# Editing a nanobody against a Bacteroidales DUF4248 protein

The target is a DUF4248 domain-containing protein from Bacteroidales, possibly just one domain of it: MKNSNCETMGDEAEELPVHPYSKSELARAYAPEIGDRSALNRLSRWMRRNEELYSALLQTGYRPTQQIFTCKQVGLIFEYLGRP

The binder is a nanobody, numbered sequentially along its chain, and starts as: QVQLVESGGGLVQAGGSLRLACIASGRTSSLTVAAWFRQAPGKEREFVAAIHLLLGRTYYGESVKGRFTISRDNAKNTVYLQMNRLKPEDTAVYFCAAAPRFSEELGDTSKWRFWGQGTQVTVSS

Predicted structure:
Amino acid sequence: MKNSNCETMGDEAEELPVHPYSKSELARAYAPEIGDRSALNRLSRWMRRNEELYSALLQTGYRPTQQIFTCKQVGLIFEYLGRP
Amino acid sequence: QVQLVESGGGLVQAGGSLRLACIASGRTSSLTVAAWFRQAPGKEREFVAAIHLLLGRTYYGESVKGRFTISRDNAKNTVYLQMNRLKPEDTAVYFCAAAPRFSEELGDTSKWRFWGQGTQVTVSS
């Protein structure tokens, strides 16, 4: 099925589009004012504290050791936390 | 599983100020966004202001922009609404709302999961 690719929409031109990102890329987008390690820890904490988001991520096969968020995972993060 | 309690409402003269507080209890770590709405007699609930609890971004209704400021104190699980230069038109019951999911449709009351009981604000001339 169509699980590996993102759809890009025009309204994303003003914000980060939904597509794969490394965890550090996305963490920097959410917290550009702090160092990469601190940004990663903060995003991880935000994801874990939001039980609905974290449960949805786990259902996609998310593992905390992943280096790259998939399109589906990025879509969920933006849906719950809003775009950076 | 989240309870919201407003305080700080009351009677104030036009031109005056009030500060509302919304204290959250329960499973508050799951919340992403909080807001204030208001409802005057005979009117629909109106969006006043919102704050993204993680990012700190703030959003304001046009009628209150420049006069009201929303803020948060994460340590106290409290969201504030500082209301300056109050007008009789600001008279309403003010409600705190919160949600685990951010929605760009901030004025859509169906997008807000938890609601307080409201606090009356009355602005007299």
């Amino acid at each position: 099925m169509k699980n590996s690719n993102c759809e890009t929409m025009g309204d994303e031109a003003e914000e980060l589009p939904v597509h794969p990102y490394s965890k550090s890329e996305l963490a920097r987008a959410y917290a550009p004012e702090i160092g990469d390690r601190s940004a990663l820890n903060r995003l991880s904490r935000w994801m874990r504290r939001n039980e609905e988001l974290y449960s949805a991520l786990l259902q996609t096969g998310y593992r905390p050791t992943q280096q790259i968020f998939t399109c589906k995972q990025v879509g969920l993060i933006f849906e719950y936390l809003g775009r950076p | 599983q989240v309870q919201l309690v407003e305080s700080g409402g009351g009677l104030v003269q036009a031109g005056g100020s009030l500060r509302l507080a919304c204290i959250a209890s329960g499973r508050t770590s799951s919340l992403t966004v909080a807001a204030w709405f208001r409802q005057a007699p005979g009117k629909e609930r109106e969006f006043v202001a919102a704050i993204h609890l993680l990012l700190g971004r703030t959003y304001y209704g046009e009628s209150v922009k420049g006069r009201f400021t929303i803020s948060r104190d994460n340590a106290k699980n409290t969201v504030y609404l500082q209301m300056n230069r109050l007008k009789p038109e600001d008279t309403a019951v003010y409600f705190c709302a919160a949600a685990p999911r951010f929605s760009e449709e901030l004025g859509d009351t169906s997008k807000w999961r938890f609601w307080g009981q409201g606090t009356q604000v009355t602005v007299s001339s």

The site combines hydrophobic target residues (Y30, W46, Y80, L81), acidic ones (E15, E51, E52, E79) and exposed backbone around L81. All three binder CDR loops reach it. Every structure and outcome here is computed, and none has been checked by experiment. Each candidate is compared with the parent, the best design up to that point.

## CDR3 and the target's E79–G82 stretch

The first candidate carries P100A and R101K. Binder P100 hydrogen-bonds through its backbone to target N50, while R101 lies against target E79 and Y80, with a salt bridge to the former and a hydrogen bond to the latter. The pair is predicted to be harmless, and the parent stays. Only the Y80 hydrogen bond goes, suggesting that lysine covers arginine's main job.

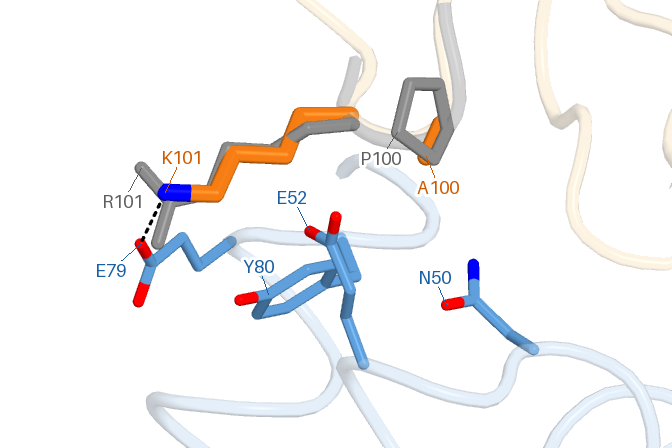
R101K and P100A near target N50, E79 and Y80, with old side chains gray, new ones orange and target residues blue. These views use one predicted model apiece and draw its polar contacts as dashes; the text counts only contacts that most of the models share.

T32L and R101L come next. Binder T32 hydrogen-bonds to target N50 and touches L81, and R101 pairs with target E79. By the model, this candidate is far less likely to bind. It has no reliable placement to inspect, though leucine can supply neither polar interaction.

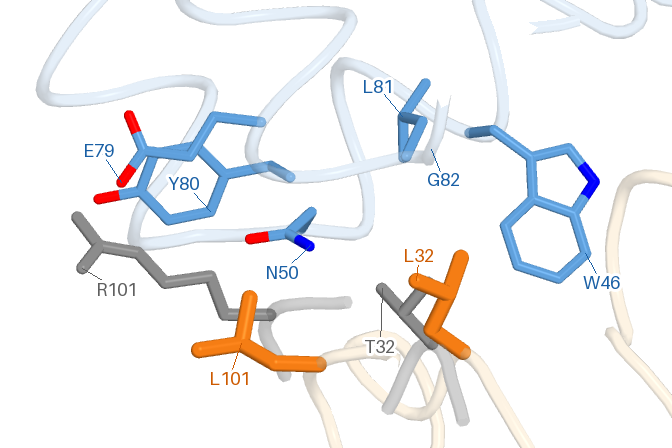
T32L and R101L near target N50, E79, Y80 and L81.

R27K changes the binder's salt-bridge partner for target E51. With it, F102L replaces a ring that rests on target G82, at a residue whose backbone bonds to that of Y80. Predicted affinity decreases sharply. K27 keeps the bridge, but L102 only grazes the target and loses the backbone bond, making it the likelier cause.

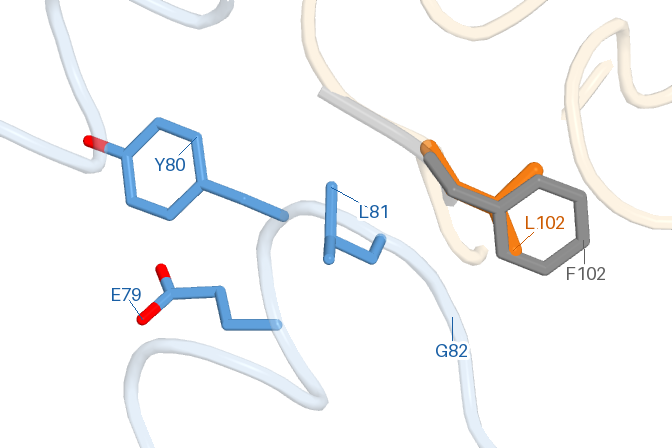
F102L beside target E79–G82.

F102W enlarges the same ring, and E104R replaces an acid lying near the target's like-charged E15. The candidate comes out ahead in the prediction and becomes the parent. W102 keeps the old contacts, and R104 forms salt bridges with target D11 and E15, despite nearby R83. Binder T32 also gains a bond to the target's Y80 backbone. Turning repulsion into attraction plausibly helps, though the ring may contribute.

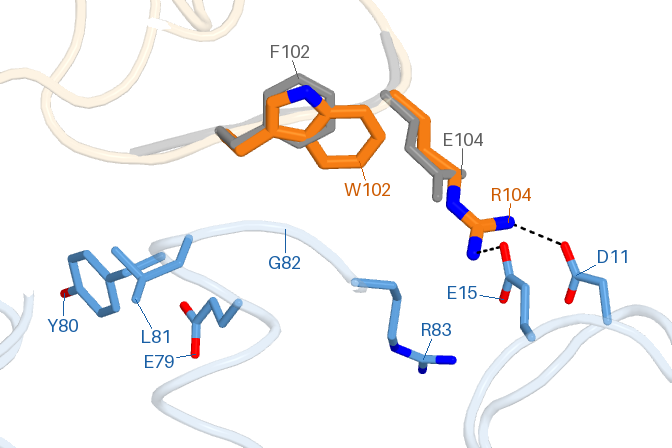
F102W and E104R near target D11, E15, Y80, G82 and R83.

## CDR1 and the target's R49–E52 stretch

In the parent, R27 bridges to target E51 and S29 touches target R49. The next candidate changes them with R27N and S29Q. Predicted affinity is essentially unchanged, so the parent stays. N27 hardly reaches E51, while Q29 adds a hydrogen bond to R49. Either the bridge is dispensable or the new bond offsets it.

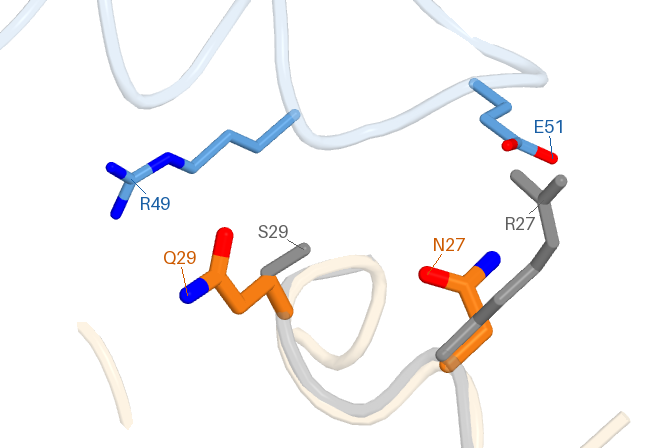
R27N and S29Q beside target R49 and E51.

S30V alters a binder residue whose backbone bonds to target N50, and R101Y replaces the partner of target E79. The predicted effect is strongly negative. V30 keeps its bond and leans on N50, and binder W102 gains a backbone bond to E79. Y101 retains only the Y80 contact, so the missing salt bridge is a likely cost.

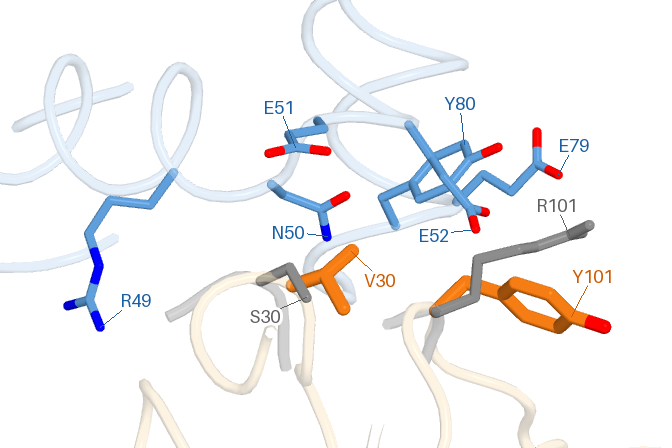
S30V and R101Y near target N50, E79 and Y80.

R27W and P100Y put aromatics where the binder bridges to target E51 and makes a backbone bond to N50. This candidate comes out behind in the prediction. W27 finds no lasting contact, while Y100 keeps the bond and meets target E52. Binder S29 leaves target R49, although S30 gains bonds to the target backbone. These mixed changes point to no single cause.

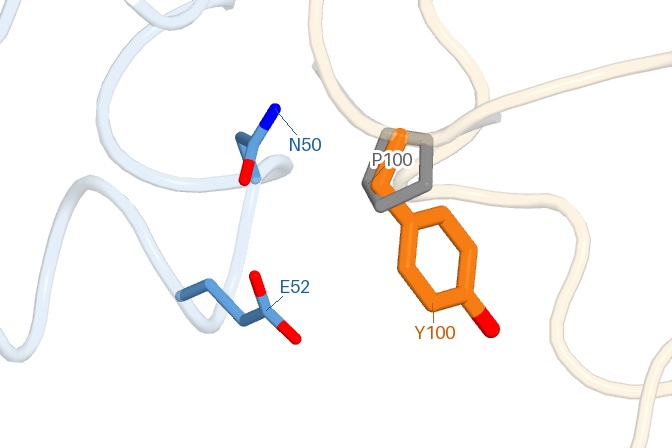
P100Y beside target N50 and E52.

S29D places an acid at the binder position touching target R49, while R101G removes the side chain lying along target E79 and Y80. The pair is predicted to be very harmful. D29 still touches R49 without forming a salt bridge, and G101 scarcely meets the target. Losing both charge and bulk at 101 probably matters most.

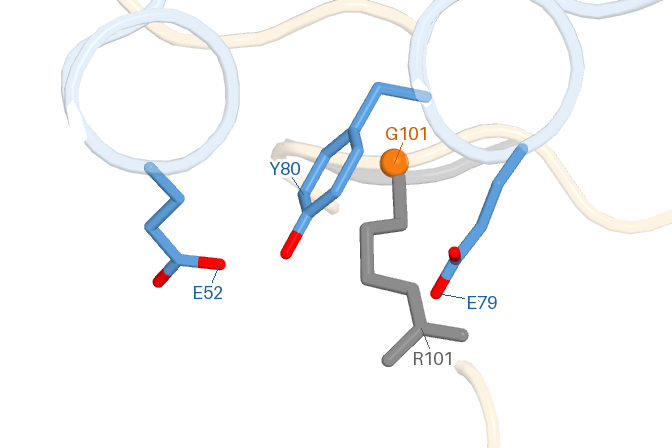
R101G near target E79 and Y80.

R27H edits the partner of target E51, and H52I replaces a CDR2 histidine that hydrogen-bonds to the target's L81 backbone. The model rates binding much less likely and cannot place the binder with confidence. Since an earlier candidate tolerates losing the R27 bridge, suspicion falls on I52, whose side chain cannot hydrogen-bond.

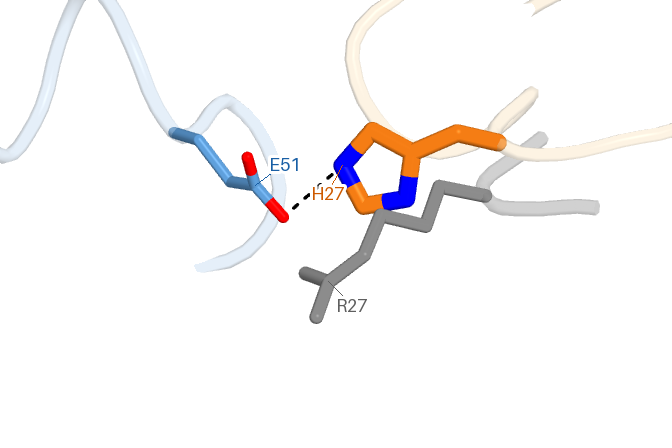
R27H beside target E51.

## Around the target's W46 and L81

Binder T32 touches target L81 and hydrogen-bonds to N50 and the Y80 backbone, and R101 pairs with target E79. The candidate carries T32I and R101K. Predicted affinity increases, and both edits carry forward. I32 gives up the hydrogen bonds but stays against L81, while K101 keeps the bridge. R101K made little difference alongside P100A, so a better hydrophobic fit at 32 is a plausible but unproven reason.

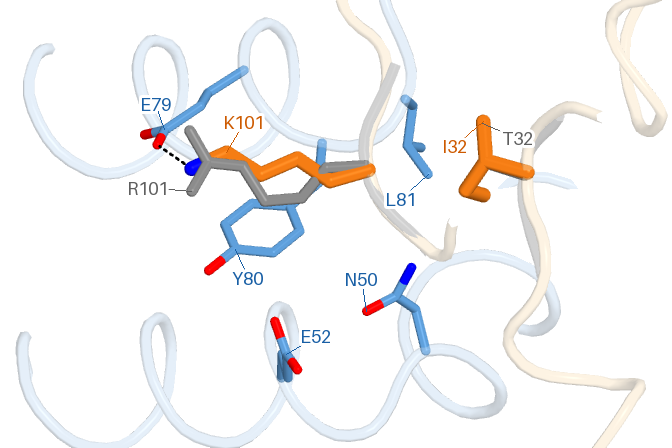
T32I and R101K near target N50, E79, Y80 and L81.

S29R and L54M alter binder residues resting on target R49 and W46, respectively. The predicted effect is positive, making this the new parent. R29 adds a backbone bond to R49 and a salt bridge to target E51, while M54 spreads across target Y30, R42, W46 and L81. Binder I32 now reaches W46 as L55 leaves it, and S30 bonds to the target's R49 and E51 backbone. Both charge pairing and methionine's flexible reach may help.

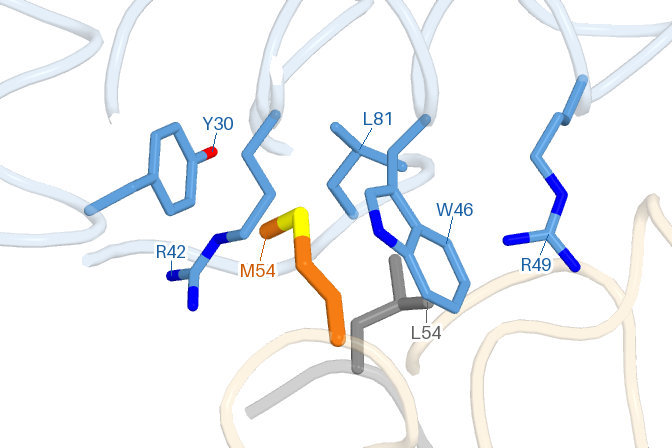
L54M among target Y30, R42, W46 and L81.

H52Y and K101I replace the binder's links to the target's L81 backbone and E79 side chain. The candidate falls far behind in the prediction, with no trustworthy bound arrangement. Isoleucine cannot pair with an acid, and tyrosine may be too long for histidine's place.

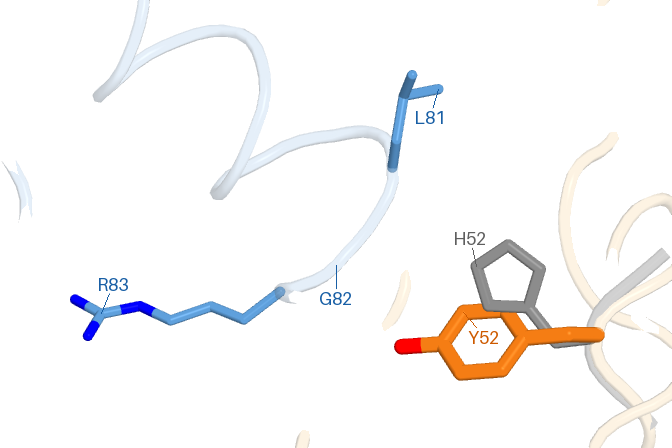
H52Y near target L81–R83, overlaid on the parent's pose.

I32G and W102L shrink binder residues that cover target W46 and L81 and target G82, respectively. Predicted affinity decreases steeply. The binder shifts, both new residues only brush the target, and the backbone bond from 102 to target Y80 disappears. CDR2 gains contacts while CDR1 loosens around target R49 and N50. The lost bulk probably helped seat the loops.

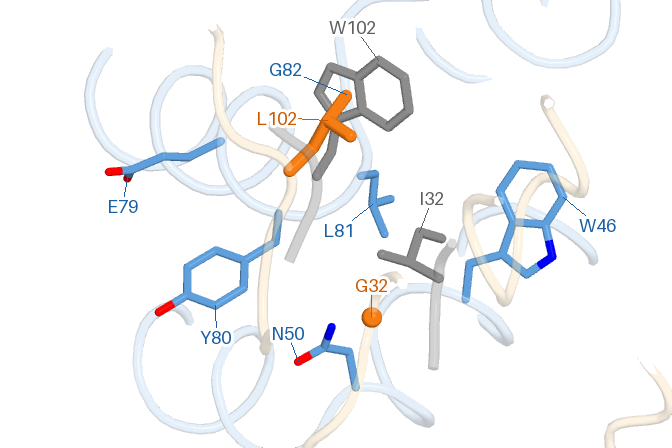
I32G and W102L near target W46, N50 and E79–G82.

## The target's N50 and the backbone from Y80 onward

Binder S30 bonds to the target's R49 and E51 backbone and, through its own backbone, to N50. W102 lies on target G82 and bonds to Y80. With S30K and W102Y, the candidate is less likely to bind, by the model. K30 keeps the N50 bond but trades the others for salt bridges to target E51 and E52, and Y102 retains tryptophan's contacts. Serine's close fit or the larger ring may be worth more than added charge.

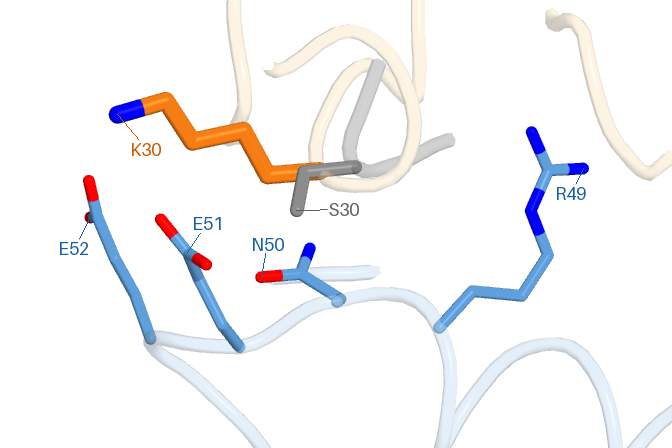
S30K beside target R49–E52.

S30Q and W102H edit those same contacts with target R49–E51, Y80 and G82. Together they are predicted to be severely harmful. Q30 loses the hydrogen bonds and makes only glancing contact, whereas H102 keeps the backbone bond and touches G82. A loosened CDR1 is the visible explanation, though the smaller ring could share the blame.

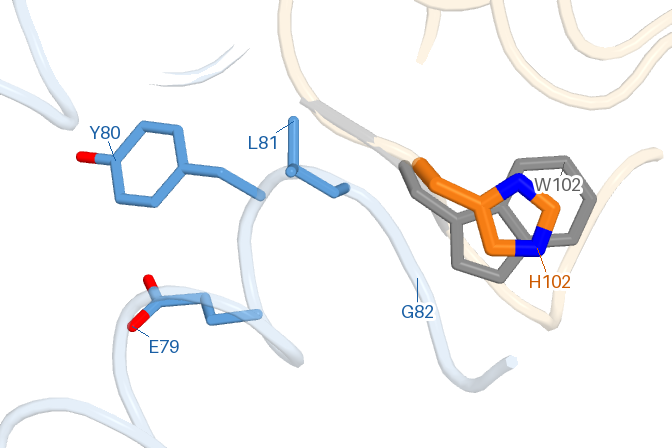
W102H beside target E79–G82.

P100R and K101R change the binder residues that bond to target N50 and bridge to E79. The predicted effect is negative. Those interactions survive, but binder S30 loses its bonds to the target's R49 and E51 backbone, and R57 its bond to target R83. Arginine served at 101 in earlier parents, so the edit at 100 may be unsettling the fit.

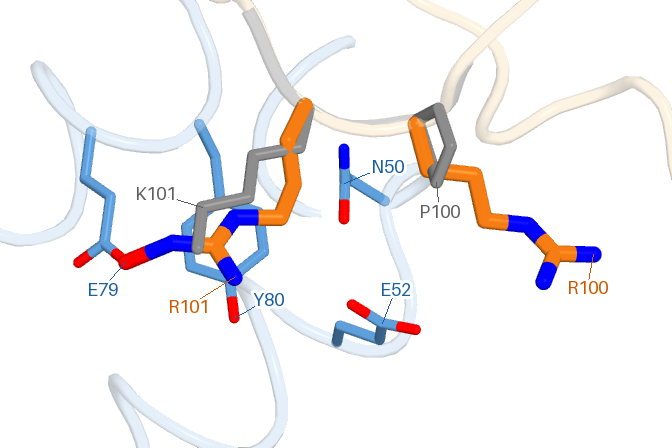
P100R and K101R near target N50, E52, E79 and Y80.

H52F replaces the histidine bonded to the target's L81 backbone, and L55V shortens a side chain touching target Y30. The candidate is far less likely to bind, by the model, and its position is uncertain. Phenylalanine cannot make histidine's hydrogen bond, and valine may fall short of Y30.

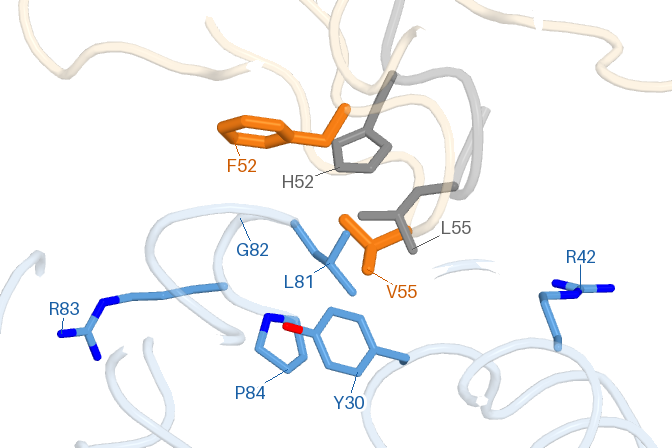
H52F and L55V near target Y30 and L81–P84.

## What the target wants from a binder

The best design carries S29R, T32I, L54M, R101K, F102W and E104R. It comes out far ahead of the start in the prediction, with a confidently modelled interface: QVQLVESGGGLVQAGGSLRLACIASGRTRSLIVAAWFRQAPGKEREFVAAIHLMLGRTYYGESVKGRFTISRDNAKNTVYLQMNRLKPEDTAVYFCAAAPKWSRELGDTSKWRFWGQGTQVTVSS

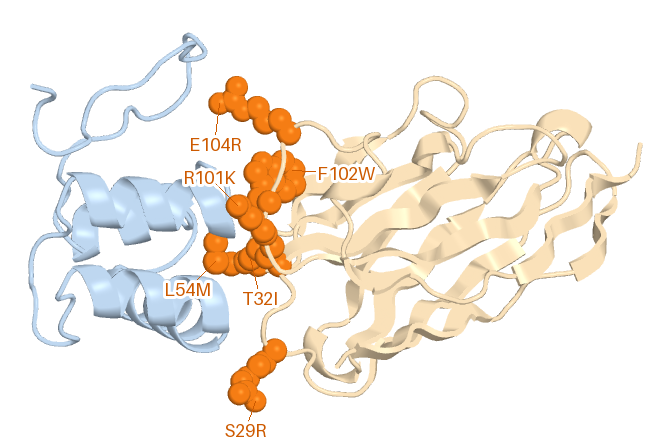
The final complex, with the target pale blue, the binder pale orange and side chains changed from the start as orange spheres.

Because every candidate pairs edits, single-position preferences remain inferences. The predictions favor positive binder charges facing the target's acids: lysine or arginine at 101 for E79, arginine at 104 for E12 and E15 in the final model, and arginine at 29 for E51. Binder R27 and the unedited R113 also bridge to target E51 and E52, though R27 appears more replaceable.

They also favor hydrophobic cover over target Y30, W46 and L81, supplied by binder I32, L53, M54 and L55, and a large aromatic, preferably tryptophan, at 102 over target G82. The target's exposed backbone is met by binder S30, H52 and the unedited R57.

The predictions argue against uncharged residues at 101, replacing H52, larger side chains at 30 or 100, and shrinking 32 or 102. Extra salt bridges do not guarantee a predicted gain when they displace close hydrogen bonds.